# Side-chain changes in a minibinder for an archaeal methyltransferase domain protein

Target, an archaeal methyltransferase small domain-containing protein (possibly one domain of it): MIYERSEDSELLAKYVEEYAKGKVLDIGTGSGIQAEAALRFTKNVLAVDVDEESVNYVKKKGIKAKISDLFSNVAGKFDLIIFNPPYLPDEKLEDEKSKRITTGGKHGYEILEKFFSQANEHLNKNGKILIVFSSLTNKNKVNKLIKKNDFKFQLLESKKLFFEELYCYLIFR

Starting minibinder, 67 residues: SDLPPAEQRVRAEAARIEAEMRRRFAGLSDDQRRRRFTVMVVAFRRFVAEGRPAADLRAVYREVLRL

Here is the predicted structure of the unmutated complex.
Amino acid sequence: MIYERSEDSELLAKYVEEYAKGKVLDIGTGSGIQAEAALRFTKNVLAVDVDEESVNYVKKKGIKAKISDLFSNVAGKFDLIIFNPPYLPDEKLEDEKSKRITTGGKHGYEILEKFFSQANEHLNKNGKILIVFSSLTNKNKVNKLIKKNDFKFQLLESKKLFFEELYCYLIFR
Amino acid sequence: SDLPPAEQRVRAEAARIEAEMRRRFAGLSDDQRRRRFTVMVVAFRRFVAEGRPAADLRAVYREVLRL
């Protein structure tokens, strides 16, 4: 089942249109919204996802895509890396034990640490990262992870939603 | 907004419940509150996708929060 979250995807896509140039990587592509937005401004777009169904879906749209866990199957460097991290565990509400899920899922928190630890190797000179994340992930912890990995950030926009706030960051060296 | 009226009613009920839950969870740690709100966000998205009426929302939250 292809996951799609319209509020965060729309917020992120707005800034993808502004910053897309050169070689673009869309991590966690899902339905391909970010990759499609980037393709309006550059031909050189790679979409990746851990979910084979999502990768196949995006390929049917004519978008270059492959299965990858973050950067595990990604070679080279990019001018823009786009990441909309998942924070909802699959199927947690179907089982009573699963309904007591942790904030943003256990792996959602660890995935941000892993992402920032790997991202520098895949950025060209003056390359940028666009990320959207939720207050449910703990904004202060995200800010610390960015700084720990020697990045800087700029808040581009925040959006208040039910029980959460979304933040879109531009991240750079 | 241009949301359907039924969804507007669901979101209005959710906002009322949000205010109540913020008060009820005020004594919890930040991590405990985030976990509870995460569960509520996940339940809300499923609820809206299923097209359920606003009247059902409190019962769904009571179940998923074990209240």

The site spans several stretches of the target. One loop carries Phe162 and Phe163, flanked by Lys160 and Glu164 on strands. Other loop residues include Tyr87, Leu88 and Glu91, while helices present Ile101, Ser135 and Leu136. The binder faces this surface mainly with the first two of its three helices.

All structures and binding effects here are computed, and only experiments could confirm them.

## Phe37→Val/Glu63→Asp

What happens when side chains on helices 2 and 3 both shrink?

Prediction: Phe37→Val/Glu63→Asp is expected to hurt. In the starting binder, Phe37 rests against target Phe163, while Glu63 only grazes target Lys99. The variant cannot be placed reliably on the target. Losing the aromatic contact is a plausible cause, though the two changes are not separated.

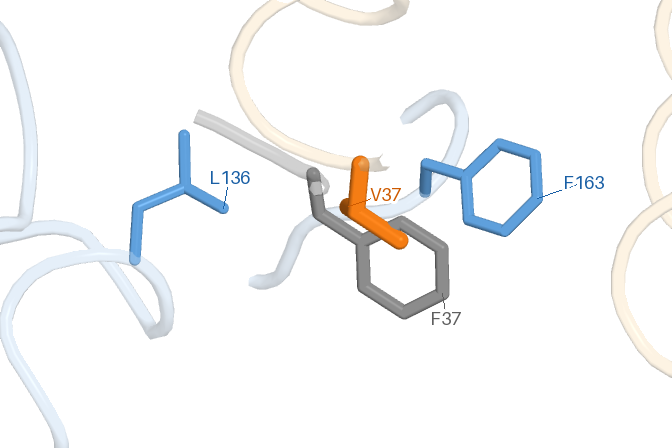
Phe37→Val near target Leu136 and Phe163, with the old side chain gray, the new one orange and target residues blue. Throughout, dashed lines are the polar contacts of just the one model drawn; only those that persist from model to model count as bonds in the text.

## Glu18→Asn/Arg66→Val

How does the binder respond to replacing two charged residues with neutral ones?

Prediction: Glu18→Asn/Arg66→Val gives a much poorer predicted binder. Glu18, on helix 1, lies against target Phe162 and Phe163 and hydrogen-bonds to the latter's backbone. Arg66, on helix 3, hardly reaches target Arg100. The shorter asparagine may miss that backbone, but there is no dependable model of the complex to check.

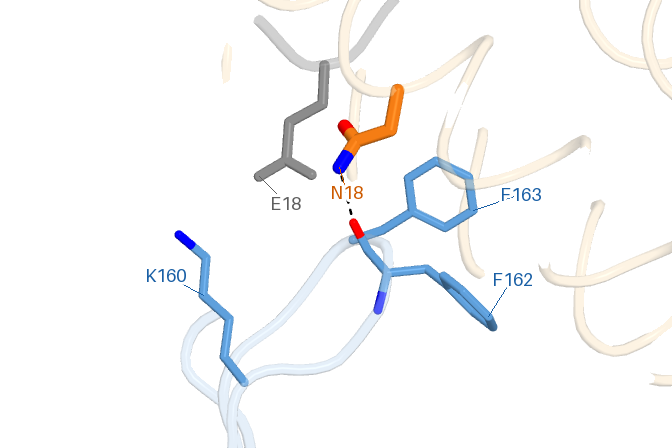
Glu18→Asn beside target Lys160, Phe162 and Phe163.

## Arg35→His

What does histidine do in place of this helix 2 arginine?

Prediction: Arg35→His is predicted to improve binding. Arginine leans on target Thr103, whereas histidine meets target Ile101 and hydrogen-bonds to its backbone. Binder Tyr61 also gains contact with target Phe163. The compact ring seems to suit this spot, and the variant becomes the best design so far.

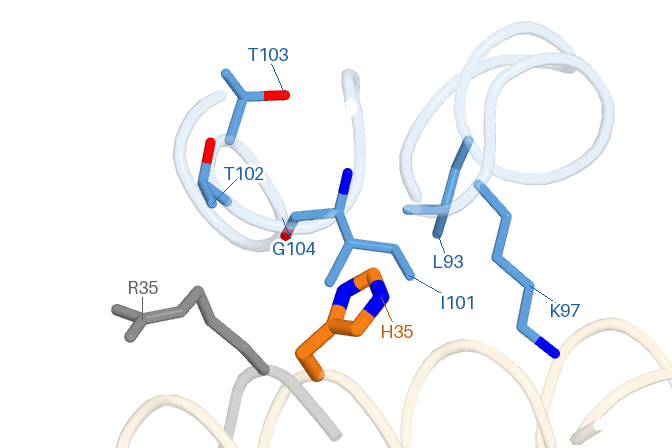
Arg35→His with target Ile101, Thr102 and Thr103.

## Glu18→Phe/Arg34→Asn

With His35 kept, what comes of a ring at position 18 and an amide at 34?

Prediction: Glu18→Phe/Arg34→Asn is predicted to be very harmful. In the best design so far, Glu18 pairs its backbone hydrogen bond with a salt bridge to target Lys160, and a phenylalanine side chain can make neither. Arg34, on helix 2, lies along target Leu136 and Asn138. No convincing bound arrangement emerges, and either change could be responsible.

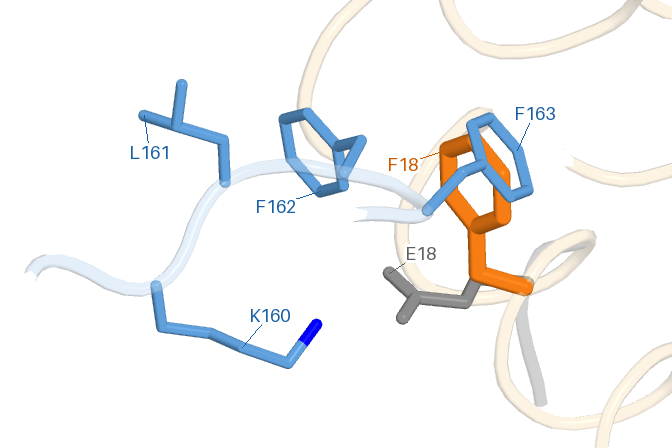
Glu18→Phe laid onto the earlier design's pose, near target Lys160, Phe162 and Phe163.

## Thr38→Leu/Val41→Ile

How does extra hydrophobic bulk fare in the middle of helix 2?

Prediction: Thr38→Leu/Val41→Ile is far inferior by the score. Val41 nestles among target Leu88, Leu136, Phe163 and Glu164, while Thr38 brushes target Leu88, Pro89 and Leu136. The variant's placement is uncertain, perhaps because this face of the helix sits too close to the target for larger side chains.

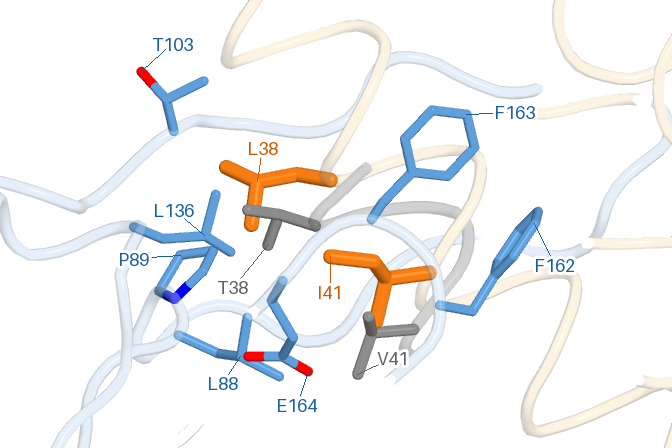
Thr38→Leu/Val41→Ile among target Leu88, Pro89, Leu136 and Phe163.

## Arg22→Asn/Val41→Ala

What if position 41 shrinks while helix 1 gives up a positive charge?

Prediction: Arg22→Asn/Val41→Ala is predicted to impair binding. Asn22 removes a like charge near target Lys160 and makes no lasting contact. Ala41 only skims the pocket that valine fills, the binder shifts, and His35 loses its packing against target Ile101. The emptier pocket probably outweighs any electrostatic relief.

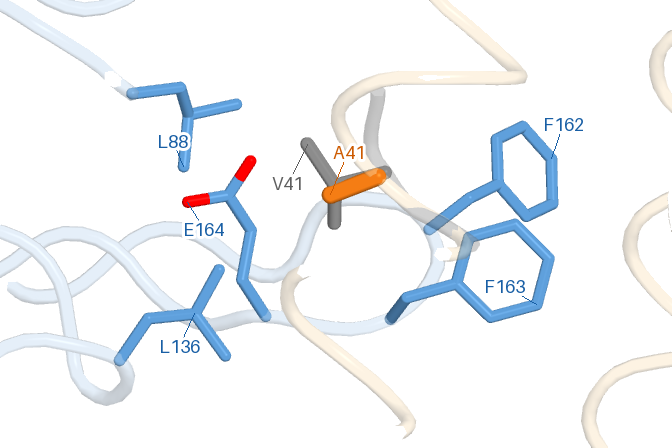
Val41→Ala facing target Leu88, Leu136, Phe163 and Glu164.

## Glu7→Val

Does a hydrophobic residue early in helix 1 make a difference?

Prediction: Glu7→Val is predicted to be harmless, with no clear gain. Glutamate has no stable partner on the target, while valine touches target Ile2. This peripheral contact apparently adds little, and the change is not kept.

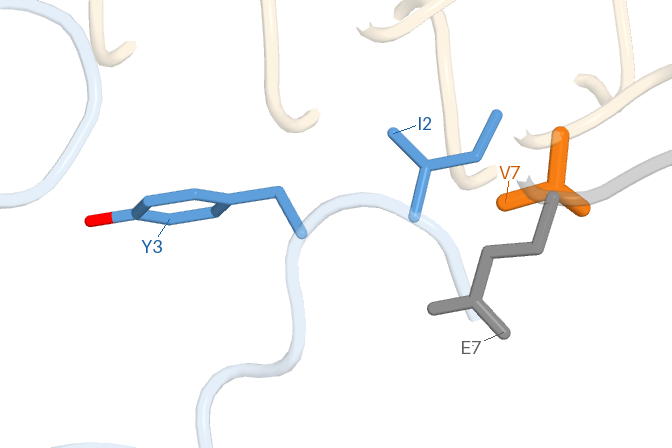
Glu7→Val near target Ile2 and Tyr3.

## Arg11→Phe/Ala15→Met

What follows from putting two large hydrophobic residues on helix 1?

Prediction: Arg11→Phe/Ala15→Met makes a poorer predicted binder. Phe11 retains arginine's contact with target Phe162 and adds target Tyr3, and Met15 meets Phe162 more fully than alanine does. Binder Val48 reaches target Met1, but His35 no longer packs against target Ile101. Gains on one side of the site may come at the other's expense.

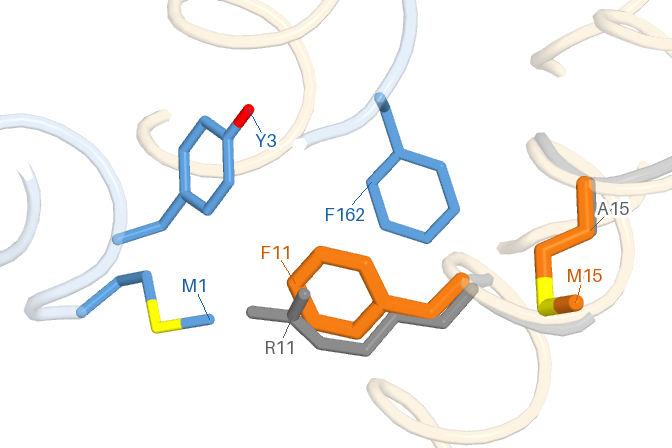
Arg11→Phe/Ala15→Met near target Met1, Tyr3 and Phe162, with the old binder laid onto the new pose.

## Arg34→Lys/Phe37→Trp

How do two changes within the same chemical families turn out?

Prediction: Arg34→Lys/Phe37→Trp is expected to hurt badly. The original residues cover target Leu136, Asn138 and Phe163, and the variant yields no trustworthy complex. Lysine lacks arginine's flat guanidinium group and tryptophan is bulkier than phenylalanine, so exact shape may matter at one or both positions.

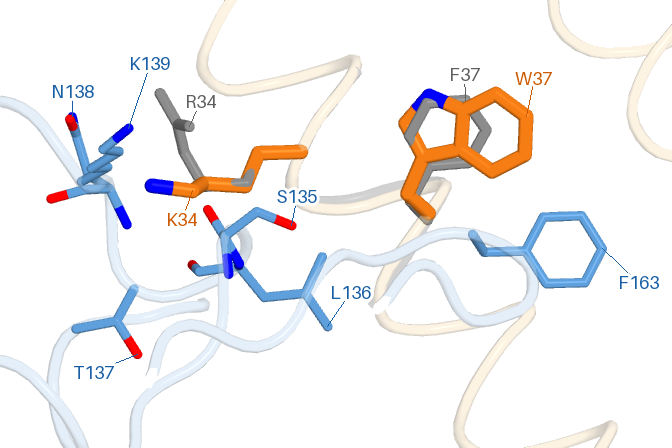
Arg34→Lys/Phe37→Trp laid onto the earlier design's pose, beside target Leu136, Asn138 and Phe163.

## His35→Leu/Val39→Ile

What is the effect of making neighboring turns of helix 2 more hydrophobic?

Prediction: His35→Leu/Val39→Ile is predicted to improve binding greatly. Leu35 gives up histidine's hydrogen bond but sits against target Ile101 and Thr102. Position 39 trades a light touch on target Leu93 for one on Ile101. Binder Ala14, Ile17 and Met21 now gather around target Phe163, although Tyr61 leaves it and Glu18 leaves target Phe162.

A closer hydrophobic fit in both regions may explain the gain. Both changes carry forward in the new best design so far.

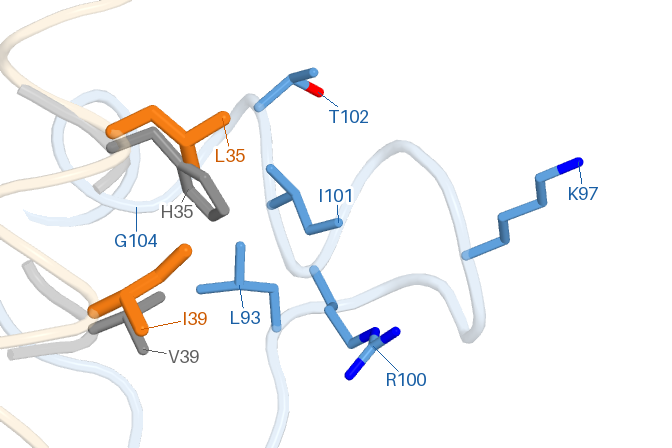
His35→Leu/Val39→Ile with target Leu93, Ile101 and Thr102.

## Arg34→Phe/Phe37→Ile

What if helix 2 carries a ring at position 34 instead of 37?

Prediction: By the score, Arg34→Phe/Phe37→Ile is markedly inferior. Phe34 keeps target Leu136 but exchanges Asn138 for the target's Thr103 to Gly105 stretch, and Ile37 still meets target Phe163. The binder moves, however, and both Glu18's hydrogen bond and Phe44's packing with Phe163 disappear. The new contacts seem a poor trade.

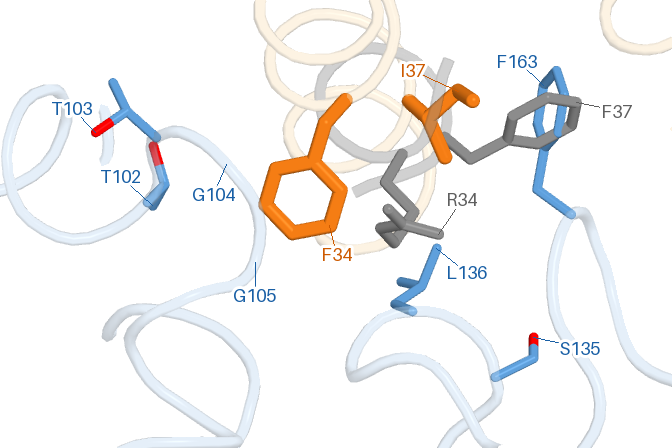
Arg34→Phe/Phe37→Ile near target Thr103, Gly104, Leu136 and Phe163.

## Phe47→Ile/Leu65→Gln

What do an isoleucine late in helix 2 and a glutamine in helix 3 bring?

Prediction: Phe47→Ile/Leu65→Gln is predicted to be helpful. Neither position consistently touches the target before or after, so direct contacts do not explain the result. Binder Leu57 newly reaches target Phe163, possibly because the helices settle differently. The pair joins the best design so far.

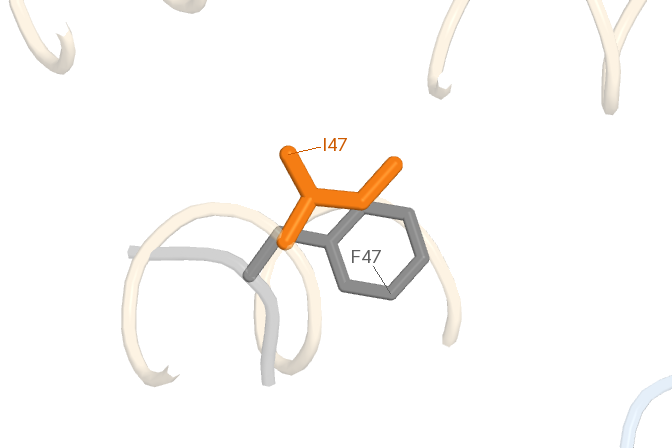
Phe47→Ile, with no target residue close enough to draw.

## Thr38→Asn

How does exchanging one small polar residue for another play out on helix 2?

Prediction: Thr38→Asn is predicted to impair binding severely. Threonine only brushes target Leu88 and Leu136, while asparagine presses on Leu136. The binder shifts, losing Val42's contact with target Leu88 and Arg45's hydrogen bond to target Tyr87. This lone change shows that a lightly contacting position can matter, and tight space here would also fit the earlier leucine result.

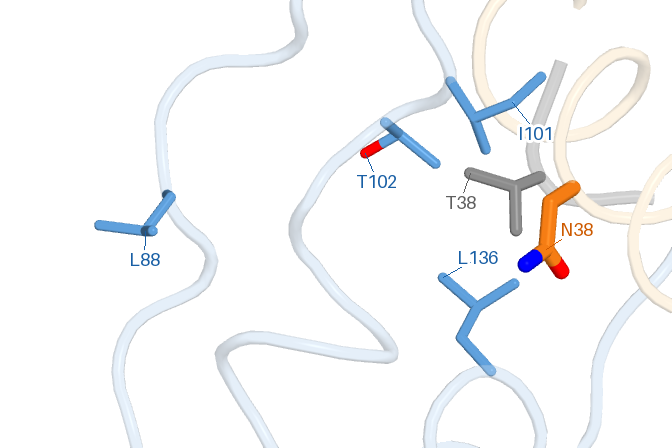
Thr38→Asn among target Leu88, Ile101, Thr102 and Leu136.

## Ser1→Ile/Ala14→Tyr

What happens with larger residues at the N-terminus and in helix 1?

Prediction: Ser1→Ile/Ala14→Tyr gives a far poorer predicted binder. Position 1 has no persistent target contact either way. Tyr14 touches target Phe162 and Phe163, as alanine does, but its neighbors rearrange. Binder Ala15 and Glu18 gain Phe162 as Arg11 loses it, Ile17 loses Phe163, and Glu18's salt bridge to target Lys160 breaks. The tyrosine may crowd the loop.

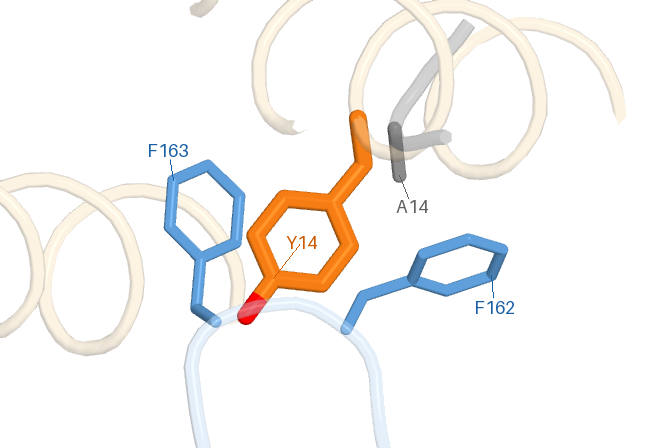
Ala14→Tyr beside target Phe162 and Phe163.

## Leu3→Met

Does methionine differ from leucine in the binder's opening loop?

Prediction: Leu3→Met is about level by the score. Methionine lets go of target Tyr3, and binder Val42 loses target Leu88, while Arg46 gains packing and a salt bridge with target Glu94. These effects may cancel, and Leu3 stays.

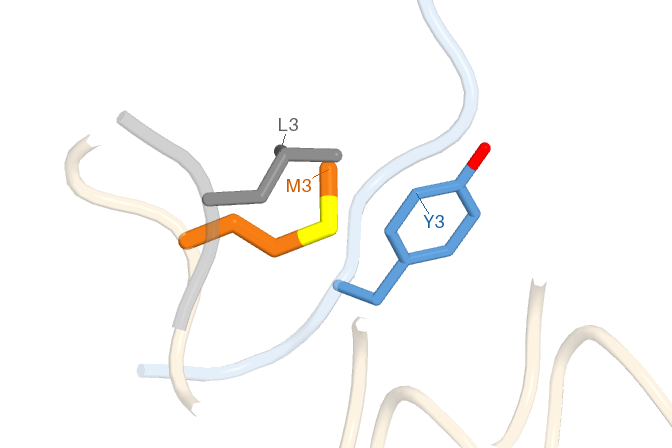
Binder Leu3→Met near target Tyr3.

## Arg9→Pro/Val41→Ala

How does alanine at 41 fare alongside a proline in helix 1?

Prediction: Arg9→Pro/Val41→Ala is predicted to be harmful. Ala41 again makes only glancing contacts and no longer reaches target Leu88, and binder Arg34 loses its hydrogen bond to the backbone of target Ser135. Neither residue at position 9 engages the target, but proline can disrupt a helix, so both changes may contribute.

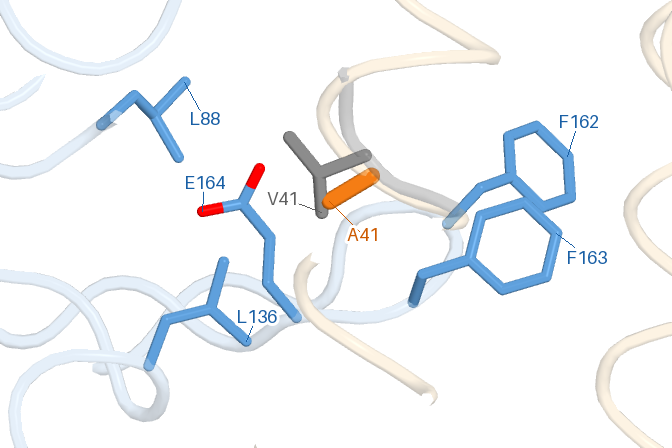
Val41→Ala with target Leu88, Leu136, Phe162 and Phe163.

## Phe37→His/Arg46→Ile

What results from a polar ring at 37 and an uncharged residue at 46?

Prediction: Phe37→His/Arg46→Ile is inferior by the score. His37 still meets target Phe163, but with a less hydrophobic ring, and Ile46 forfeits the salt bridge from helix 2 to target Glu91. Binder Arg34 also loses its bond to target Ser135. These losses apparently outweigh easing the repulsion between Arg22 and target Lys160.

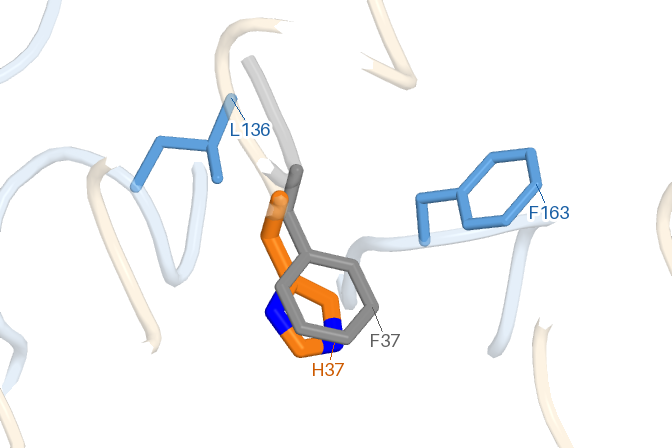
Phe37→His beside target Leu136 and Phe163.

## Glu18→Arg/Arg34→Ser

What if the charge at 18 is reversed and the side chain at 34 shortened?

Prediction: Glu18→Arg/Arg34→Ser is expected to hurt a great deal. Arg18, along with Ala15, rests on target Phe162, but glutamate's links to target Lys160 and the Phe163 backbone are gone. Ser34 scarcely reaches the target, giving up the Ser135 hydrogen bond and close packing on Leu136 and Asn138. Both losses probably count, even though Arg22 again moves clear of target Lys160.

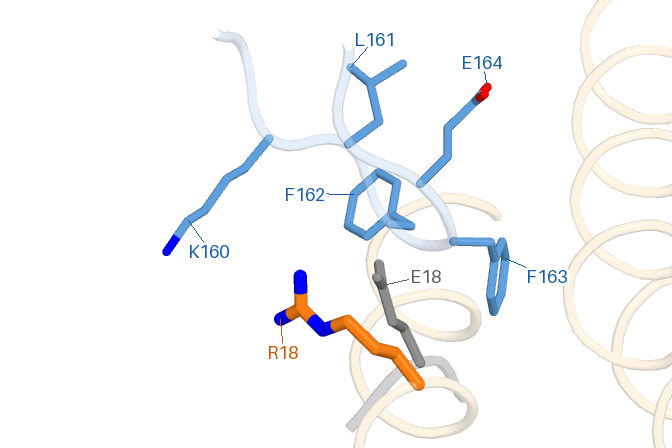
Glu18→Arg near target Lys160, Phe162 and Phe163.

## Ala14→Ile/Val42→Lys

How do a branched residue on helix 1 and a lysine on helix 2 combine?

Prediction: Ala14→Ile/Val42→Lys is predicted to impair binding. Ile14 still contacts target Phe162 and Phe163. Lys42 keeps valine's target partners, Leu88 and Glu91, and adds a salt bridge to target Glu94 and hydrogen bonds to target Thr103 and the Pro89 backbone. Yet the binder shifts, with Glu18 gaining target Phe162 and Arg34 losing its bond to target Ser135. The added polar contacts may not repay that displacement.

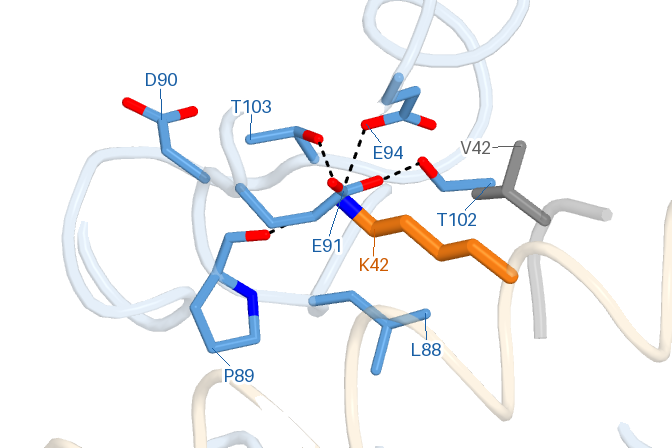
Val42→Lys among target Leu88, Pro89, Glu91, Glu94 and Thr103.

## The final design

The best design overall carries Arg35→Leu/Val39→Ile/Phe47→Ile/Leu65→Gln. It is a far better predicted binder than the start, and its interface is modelled with confidence.

Final sequence: SDLPPAEQRVRAEAARIEAEMRRRFAGLSDDQRRLRFTIMVVAFRRIVAEGRPAADLRAVYREVQRL

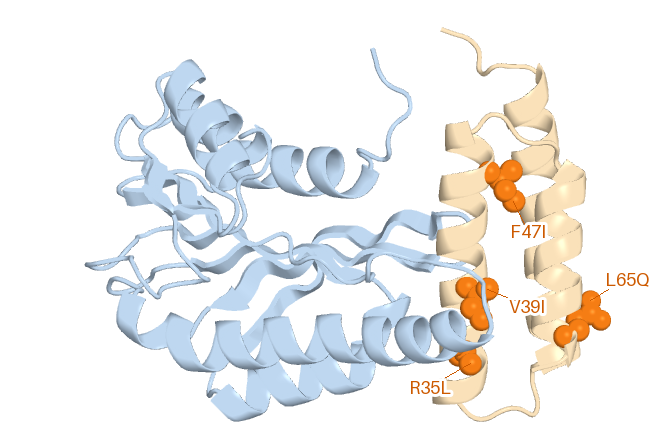
The whole final complex, with the target pale blue, the binder pale orange and side chains that differ from the start as orange spheres.

## What this target wants from a binder

The predictions favor a hydrophobic cradle for target Phe162 and Phe163, built from binder Ala14, Ile17, Met21, Phe37, Met40, Val41, Phe44 and Leu57. They also favor aliphatic side chains against target Ile101, supplied together by Leu35 and Ile39. Away from the target, the Ile47 and Gln65 pair is preferred.

Polar contacts surround this core in the model. Binder Glu18 engages target Lys160 and the Phe163 backbone, Arg34 reaches the backbone of target Ser135, Arg45 meets target Tyr87 and Glu164, and Arg46 pairs with target Glu91.

The predictions argue against replacing Glu18, Arg34 or Phe37, enlarging Ala14 or Thr38, and resizing Val41 in either direction. Of these, only Thr38 is changed on its own, so the other cautions rest on paired changes. Above all, the predictions favor snug side chains that preserve the binder's seating over extra contacts that disturb it.